User: The target is the dinitrogenase iron-molybdenum cofactor biosynthesis domain-containing protein from Bacillota.

Target sequence: MTKKIAIPTNGEALDPHFGRALEFTVFEIEGNEAHKAEVLSTLNLQHQHEGLASMFKSKGIEALVCGGIGGGMINALTAAGMEIVNGASGNVVDVANAYAQGNLVTKEAVCHEHGDECHHHG

Starting antibody Fv: VH: QVQLQESGPGLVEPSGTLSLTCAVSGGSIDSGDFWTWVRQTPGTGLEWIGEIRYGGITNYNPSLKSRVTISVDKSKNQFSLKLSSVIAADTAAYYCARLGSELNAFDYWGQGTLVTVSS VL: DIQMTQSPSSLSASVGDRVSITCRASQNIWNDPNWYQQKPGKAPKLLINAYGTLASGVPSRVSGSGSGTDFTLTISSLQSEDFATYYCQQNDILTVTFGQGTKVEIK

Co-folded model of the target and the binder:
Amino acid sequence: MTKKIAIPTNGEALDPHFGRALEFTVFEIEGNEAHKAEVLSTLNLQHQHEGLASMFKSKGIEALVCGGIGGGMINALTAAGMEIVNGASGNVVDVANAYAQGNLVTKEAVCHEHGDECHHHG
Amino acid sequence: QVQLQESGPGLVEPSGTLSLTCAVSGGSIDSGDFWTWVRQTPGTGLEWIGEIRYGGITNYNPSLKSRVTISVDKSKNQFSLKLSSVIAADTAAYYCARLGSELNAFDYWGQGTLVTVSS
Amino acid sequence: DIQMTQSPSSLSASVGDRVSITCRASQNIWNDPNWYQQKPGKAPKLLINAYGTLASGVPSRVSGSGSGTDFTLTISSLQSEDFATYYCQQNDILTVTFGQGTKVEIK
Repeated sequence: MTKKIAIPTNGEALDPHFGRALEFTVFEIEGNEAHKAEVLSTLNLQHQHEGLASMFKSKGIEALVCGGIGGGMINALTAAGMEIVNGASGNVVDVANAYAQGNLVTKEAVCHEHGDECHHHG
Repeated sequence: QVQLQESGPGLVEPSGTLSLTCAVSGGSIDSGDFWTWVRQTPGTGLEWIGEIRYGGITNYNPSLKSRVTISVDKSKNQFSLKLSSVIAADTAAYYCARLGSELNAFDYWGQGTLVTVSS
Repeated sequence: DIQMTQSPSSLSASVGDRVSITCRASQNIWNDPNWYQQKPGKAPKLLINAYGTLASGVPSRVSGSGSGTDFTLTISSLQSEDFATYYCQQNDILTVTFGQGTKVEIK
């Protein structure tokens, strides 16, 4: 069974500027491994919340793994039934494999795991 | 803390080129952030001129695009603005700023520098 | 391009008043707008970002709300340091635009 995830991409790295990313890299998750499936360009998307969510849904994408994400897009993706993992960074292949293994460390996850006071939630 | 400081001539002749440099300290120009020029007049308020992400990716305000060049000098940790064929309407306070990835917002600004277009 | 239209252009208020400033985007935006405060002779200062997070040092009397195309900055009990000009700003793909500004003046 495979699960598809999307990661906003700048070169080989996760693009922390989600709303300004020119590409998304799609990975298929099989067991503990992530396999690159395709690269989606954002140049053809309209600046509408429904456009990106609809494209992800039509491609069978089930999760977005990103750095930051705004409330409007959270609402659109959640309404489409998608998982959102925010606070990630680093090389996109490494991020995708860490996601597949359940080992992805995010700013939010690190703060909650260590019990440290974290205020980056807002 | 990241700090930004504009420098350059404060007076430019009509039809000339406005040229400014922003020195970045306390952070690296190659951080993956967008290094940005914004200008302001009482009549137009804040107007985004354009931005550069290290690696040469640029986006410019469509109304200014034909006259704008933004570039990076990594060895000096600086980025620059050139605005060609200036007219009186280009008289403004010019700010450099960082669009930072953590907040997705202009979190650091220079103090601004007034540039006057006058013969 | 996405235009950001603020209203009102100015308002007069007293310390303790609740004030609201609206910002309308010409089309839906991916991120909520950022909001900035600017005092004369100073660079703009970030108040609340696209994710709804207050910037460091910004008091809890400042809040943002809205969705789609209509957004509001609210100051629940105006203080003397809040007399300034306020801007909204969007930074979707390819462009950045600011609202025209709203000047909040002492009555």

Advisor: All structures and outcomes here are computed predictions, and none is confirmed by experiment.

User: With each chain numbered sequentially, H: and L: marking the antibody's heavy and light chains and no prefix for the target, what does H:N104->D do?

Advisor: Predicted binding is essentially unchanged. In CDR-H3, H:N104 only grazes H17, while the similarly sized aspartate packs against it and forms a hydrogen bond. L:N28 also gains a hydrogen bond to H49, and the L:I93 backbone one to R20. These additions bring no clear benefit, so the starting design remains the incumbent.

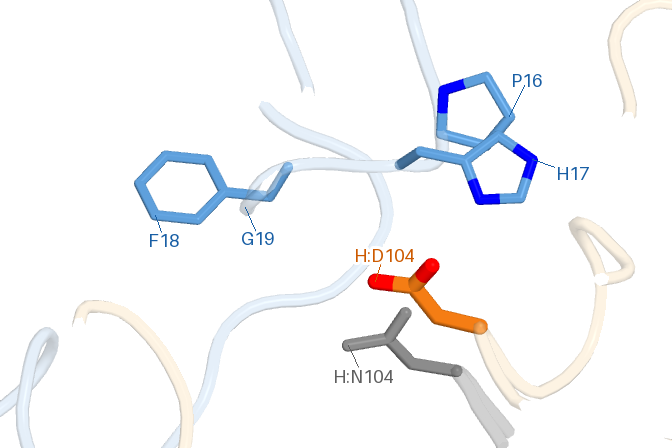
H:N104->D beside P16, H17, F18 and G19, with the old side chain gray, the new one orange and target residues blue. The close-ups each come from a single predicted structure, whose polar contacts are dashed; some don't hold up in repeat predictions, and the text doesn't count them.

User: What about L:W30->I?

Advisor: It underperforms in silico. This CDR-L1 tryptophan lies across G19, L45, H47, Q48, H49, L52 and M73. Isoleucine keeps G19, L52 and M73 and reaches F18, but gives up the rest as the pose shifts and L:Q27 settles against H49. A broad aromatic ring probably covers this partly hydrophobic patch better than a short branched chain can.

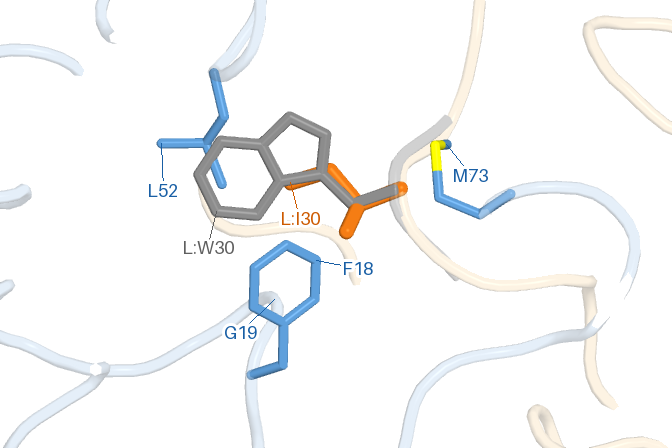
L:W30->I with F18, G19, L52 and M73, the old binder laid onto the new pose.

User: And H:S101->G, in CDR-H3?

Advisor: That gives a better predicted binder. The serine rests against P16, whereas glycine hydrogen-bonds to H17 through its backbone. Around it, H:R53 gains packing on N10, and both H:N104 and L:N31 gain hydrogen bonds to the F18 backbone. Having no side chain may let the antibody loop fit more closely against the target's. This design becomes the incumbent.

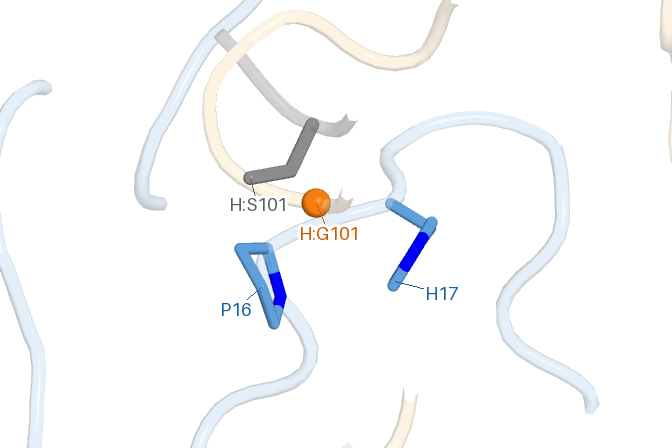
H:S101->G next to P16 and H17.

User: Building on that, how does L:D92->S fare?

Advisor: It ranks worse. The CDR-L3 aspartate has only glancing contact with G19 and R20, and serine makes a backbone hydrogen bond to R20. The pose moves, however. L:W30 gains F24 and L:D32 bonds to the M73 backbone, but H:R53 loses N10 and H17, and H:L99 loses its backbone bond to H17. The aspartate may help set an orientation that suits the heavy chain.

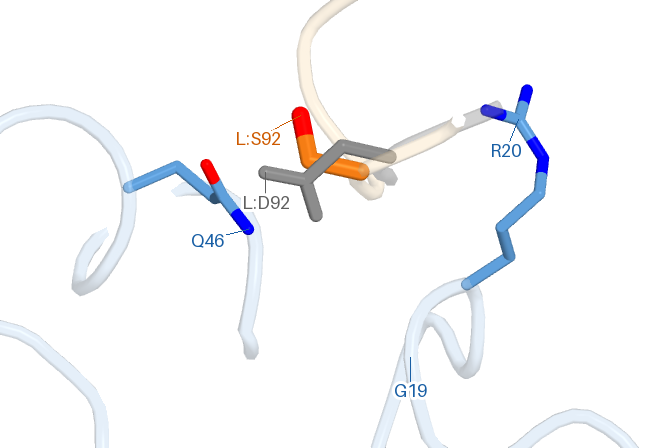
L:D92->S shown with G19, R20 and Q46.

User: What happens with H:R53->W?

Advisor: Predicted affinity is far lower. From CDR-H2, the arginine packs on N10, forms a salt bridge with D15 and hydrogen-bonds to H17. With tryptophan, the antibody cannot be placed reliably, so there are no new contacts to interpret. A rigid, neutral ring presumably cannot replace a flexible positive side chain at this polar spot.

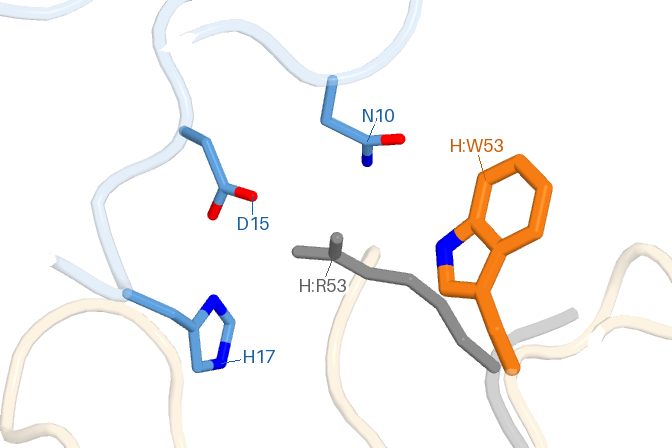
H:R53->W near N10, D15 and H17, the variant laid onto the earlier design's pose.

User: How about H:F34->Y, in CDR-H1?

Advisor: Predicted binding is reduced. Tyrosine retains the phenylalanine's packing on H17 and R20 and adds a hydrogen bond to D15. Meanwhile H:R53 loses its D15 salt bridge and its contacts with N10 and H17. It bonds instead to the R20 backbone, close to that residue's like charge. The added hydroxyl seems to displace a more valuable partner for D15.

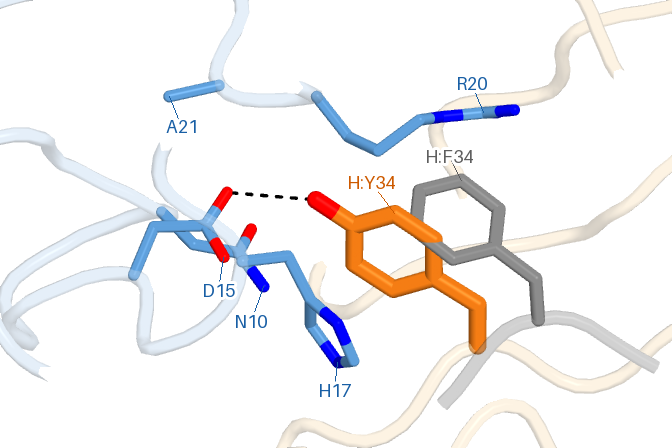
H:F34->Y among N10, D15, H17, R20 and A21.

User: What does H:G101->N do?

Advisor: It ranks far worse than the incumbent. Asparagine packs against H17, but the glycine's backbone hydrogen bond to that residue disappears. The pose shifts, H:R53 and H:L99 lose their own bonds to H17, and H:R53 leaves N10. As with the original serine, a side chain here appears to obstruct the close fit.

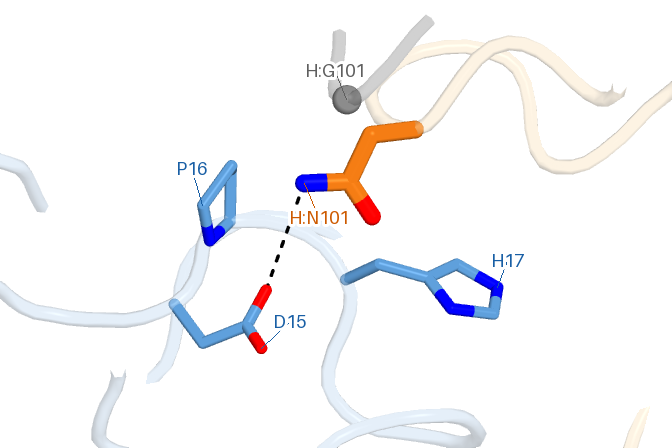
H:G101->N alongside D15, P16 and H17.

User: And H:N104->S?

Advisor: This is a much poorer predicted binder. In the incumbent, the asparagine packs on H17 and hydrogen-bonds to the F18 backbone. Serine keeps only the packing, and in the altered pose H:R53 loses N10 and H17, while H:L99 loses its H17 bond. Serine may simply be too short, which would fit the tolerance for aspartate in the starting design.

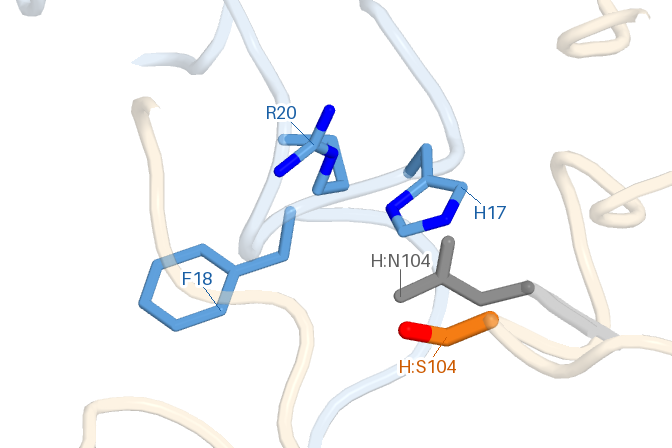
H:N104->S with H17, F18 and R20.

User: Back in CDR-L1, what comes of L:D32->S?

Advisor: It underperforms in silico by a wide margin. The aspartate merely brushes G70, G71 and G72, and serine has no consistent target contact. Both H:N104 and L:N31 lose their hydrogen bonds to the F18 backbone. The direct contacts do not explain so large a drop, though the aspartate may help hold neighboring residues in position.

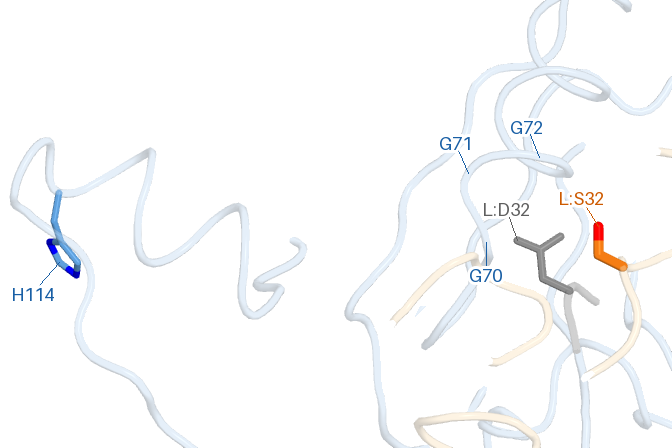
L:D32->S shown with G70, G71, G72 and H114.

User: What about L:V96->K, in CDR-L3?

Advisor: Predicted binding is sharply reduced. Valine sits at the very edge of R20, and lysine finds no stable partner on the target. The pose changes, breaking the salt bridge from H:E51 to R20 and the packing of H:F34 on H17 and H:R53 on N10. New contacts, including H:N104 with R20 and L:W30 with Q46, do not compensate. An extra positive charge near R20 plausibly disturbs its surroundings.

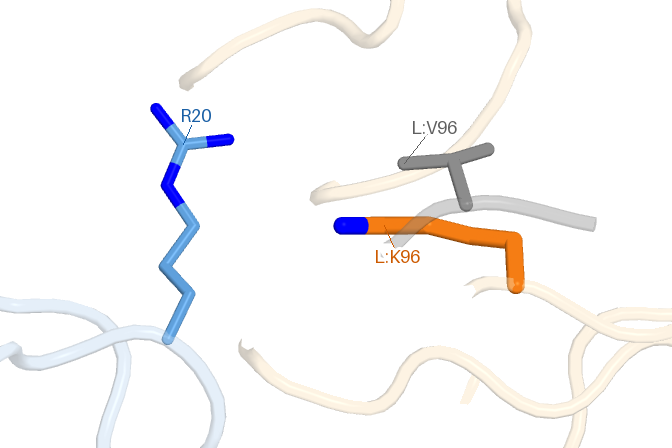
L:V96->K and the target's R20.

User: And L:N91->M, in the same loop?

Advisor: It outperforms the incumbent in silico. The asparagine packs on R20 and bonds to it through the backbone, while methionine keeps just the packing. L:I93 now makes backbone hydrogen bonds to R20 and Q46, although L:W30 loses a contact with T42. A flexible, nonpolar side chain may lie well along the arginine and let CDR-L3 seat better. This is the new incumbent, carrying H:S101->G and L:N91->M.

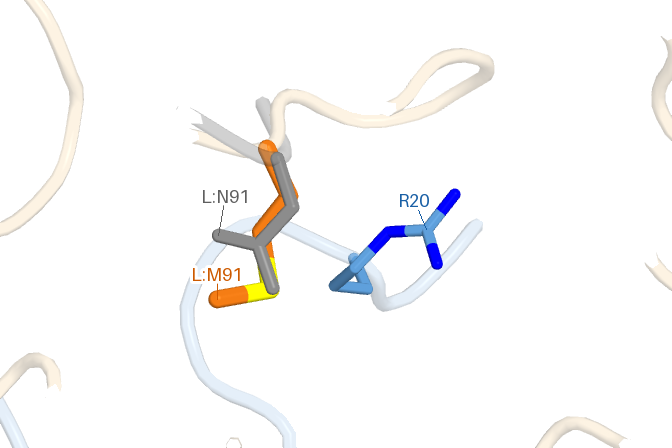
L:N91->M beside R20.

User: From there, what does L:N31->G do?

Advisor: The design ranks far worse. This CDR-L1 asparagine hydrogen-bonds to the backbones of F18 and G70 and packs on G70, whereas glycine holds no lasting contact. H:R53 and H:L99 also lose their bonds to H17, despite gains such as a backbone bond between L:W30 and M73. The amide probably ties two target loops to the antibody, which glycine has no side chain to do.

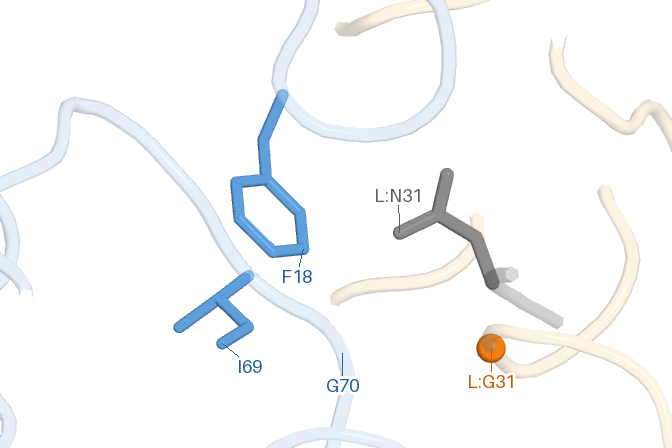
L:N31->G with F18, I69 and G70.

User: How does L:D92->G turn out?

Advisor: Predicted affinity is much lower. In the current incumbent, the aspartate packs on Q46 and hydrogen-bonds to it, besides making a backbone bond to R20. Glycine preserves only the R20 bond, and the adjacent L:I93 loses both its packing and its backbone bond at Q46. The side chain now seems to anchor CDR-L3 to that helical part of the target.

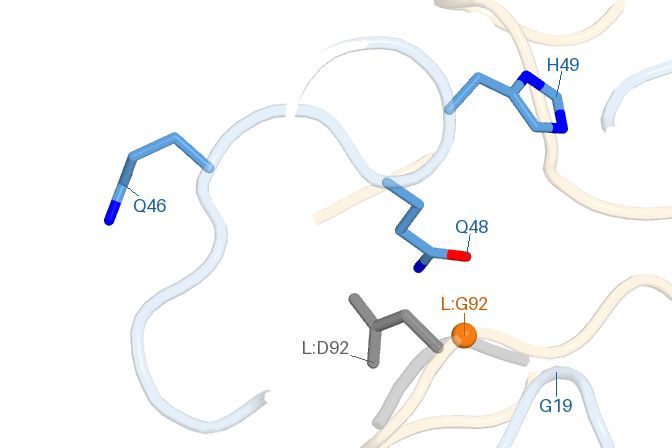
L:D92->G shown with G19, Q46, Q48 and H49.

User: And L:D92->L?

Advisor: It is a far poorer predicted binder. Leucine is roughly the size of aspartate, yet it keeps neither the Q46 contacts nor the R20 bond. H:I57 picks up L22, but H:R53 loses its bond to H17, and H:N104 and L:N31 lose theirs to F18. Taken with serine and glycine, this suggests that the carboxylate matters more than bulk alone.

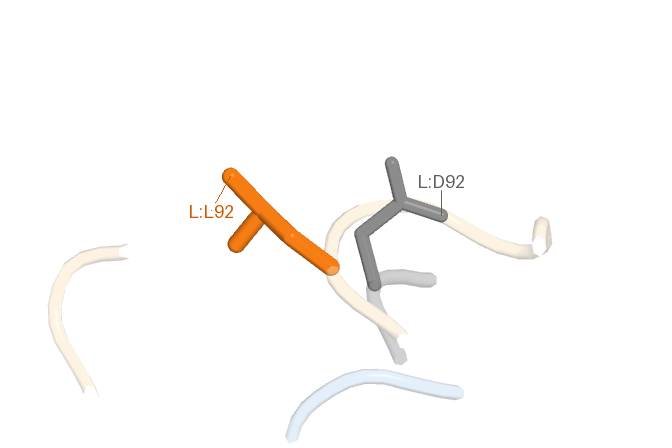
L:D92->L, the old binder laid onto the new pose, with no target residue close enough to be drawn.

User: What is the effect of H:L99->G?

Advisor: It probably ranks worse, though the result is uncertain. The CDR-H3 leucine packs on H17 and bonds to it through the backbone, and glycine maintains neither contact. As the pose shifts, H:F34 leaves H17, and H:R53 trades N10 and D15 for L22 and the R20 backbone. The leucine may help cradle the histidine, so the incumbent stays.

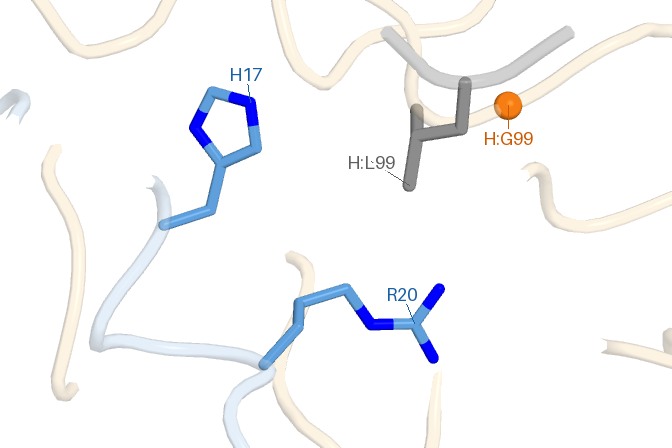
H:L99->G with H17 and R20.

User: What about H:G101->V?

Advisor: Predicted binding is greatly reduced. Like asparagine, valine replaces the backbone hydrogen bond to H17 with packing. Again the pose moves, H:R53 loses N10 and H17, and H:L99 loses its H17 bond. Since polar and nonpolar side chains cause the same losses, lack of room or a need for glycine's backbone flexibility is the likely reason.

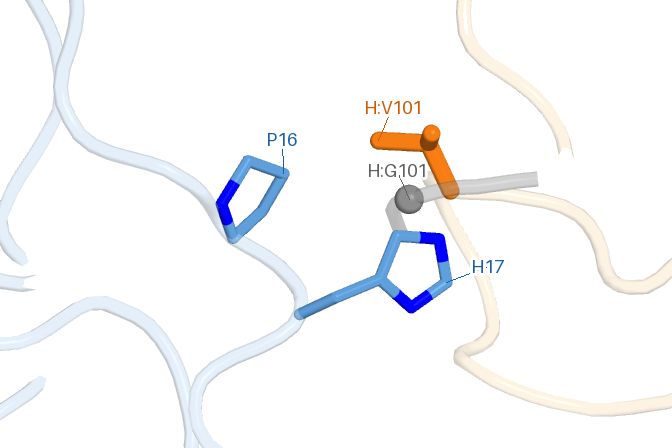
H:G101->V next to P16 and H17.

User: Which design is best overall?

Advisor: The one with H:S101->G and L:N91->M. It ranks far better than the start, and its interface is predicted with confidence.

Its sequence is: VH: QVQLQESGPGLVEPSGTLSLTCAVSGGSIDSGDFWTWVRQTPGTGLEWIGEIRYGGITNYNPSLKSRVTISVDKSKNQFSLKLSSVIAADTAAYYCARLGGELNAFDYWGQGTLVTVSS VL: DIQMTQSPSSLSASVGDRVSITCRASQNIWNDPNWYQQKPGKAPKLLINAYGTLASGVPSRVSGSGSGTDFTLTISSLQSEDFATYYCQQMDILTVTFGQGTKVEIK

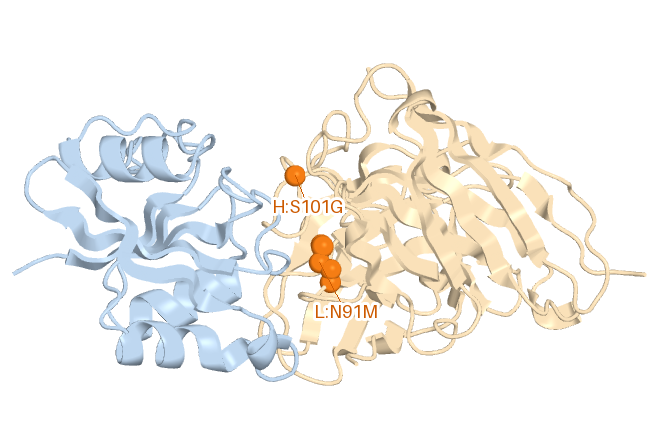
The whole final complex, with the target pale blue, the binder pale orange and side chains that differ from the start as orange spheres.

User: So what does this target want from a binder?

Advisor: The predictions favor a close fit around the target loop from D15 to R20. At H17, that means glycine at H:101, phenylalanine at H:34 and probably leucine at H:99, with arginine at H:53 also pairing with D15. The F18 backbone is served by asparagines at H:104 and L:31, the latter also reaching G70.

The light chain does best with a broad aromatic at L:30 over L45, H49, L52 and M73, methionine at L:91 against R20, and aspartate at L:92, which joins L:I93 and L:L94 at Q46. Salt bridges from H:E51 to R20 and H:E102 to K107, and the contacts of L:Y51 with P16, F18, G68 and I69, also feature in the final model, though no swap tests them.

The predictions argue against side chains at H:101, shortening H:104 or L:31, a positive charge at L:96, and giving up L:D32 despite its slight contact. They also disfavor gaining one hydrogen bond at the expense of the network around D15 and H17.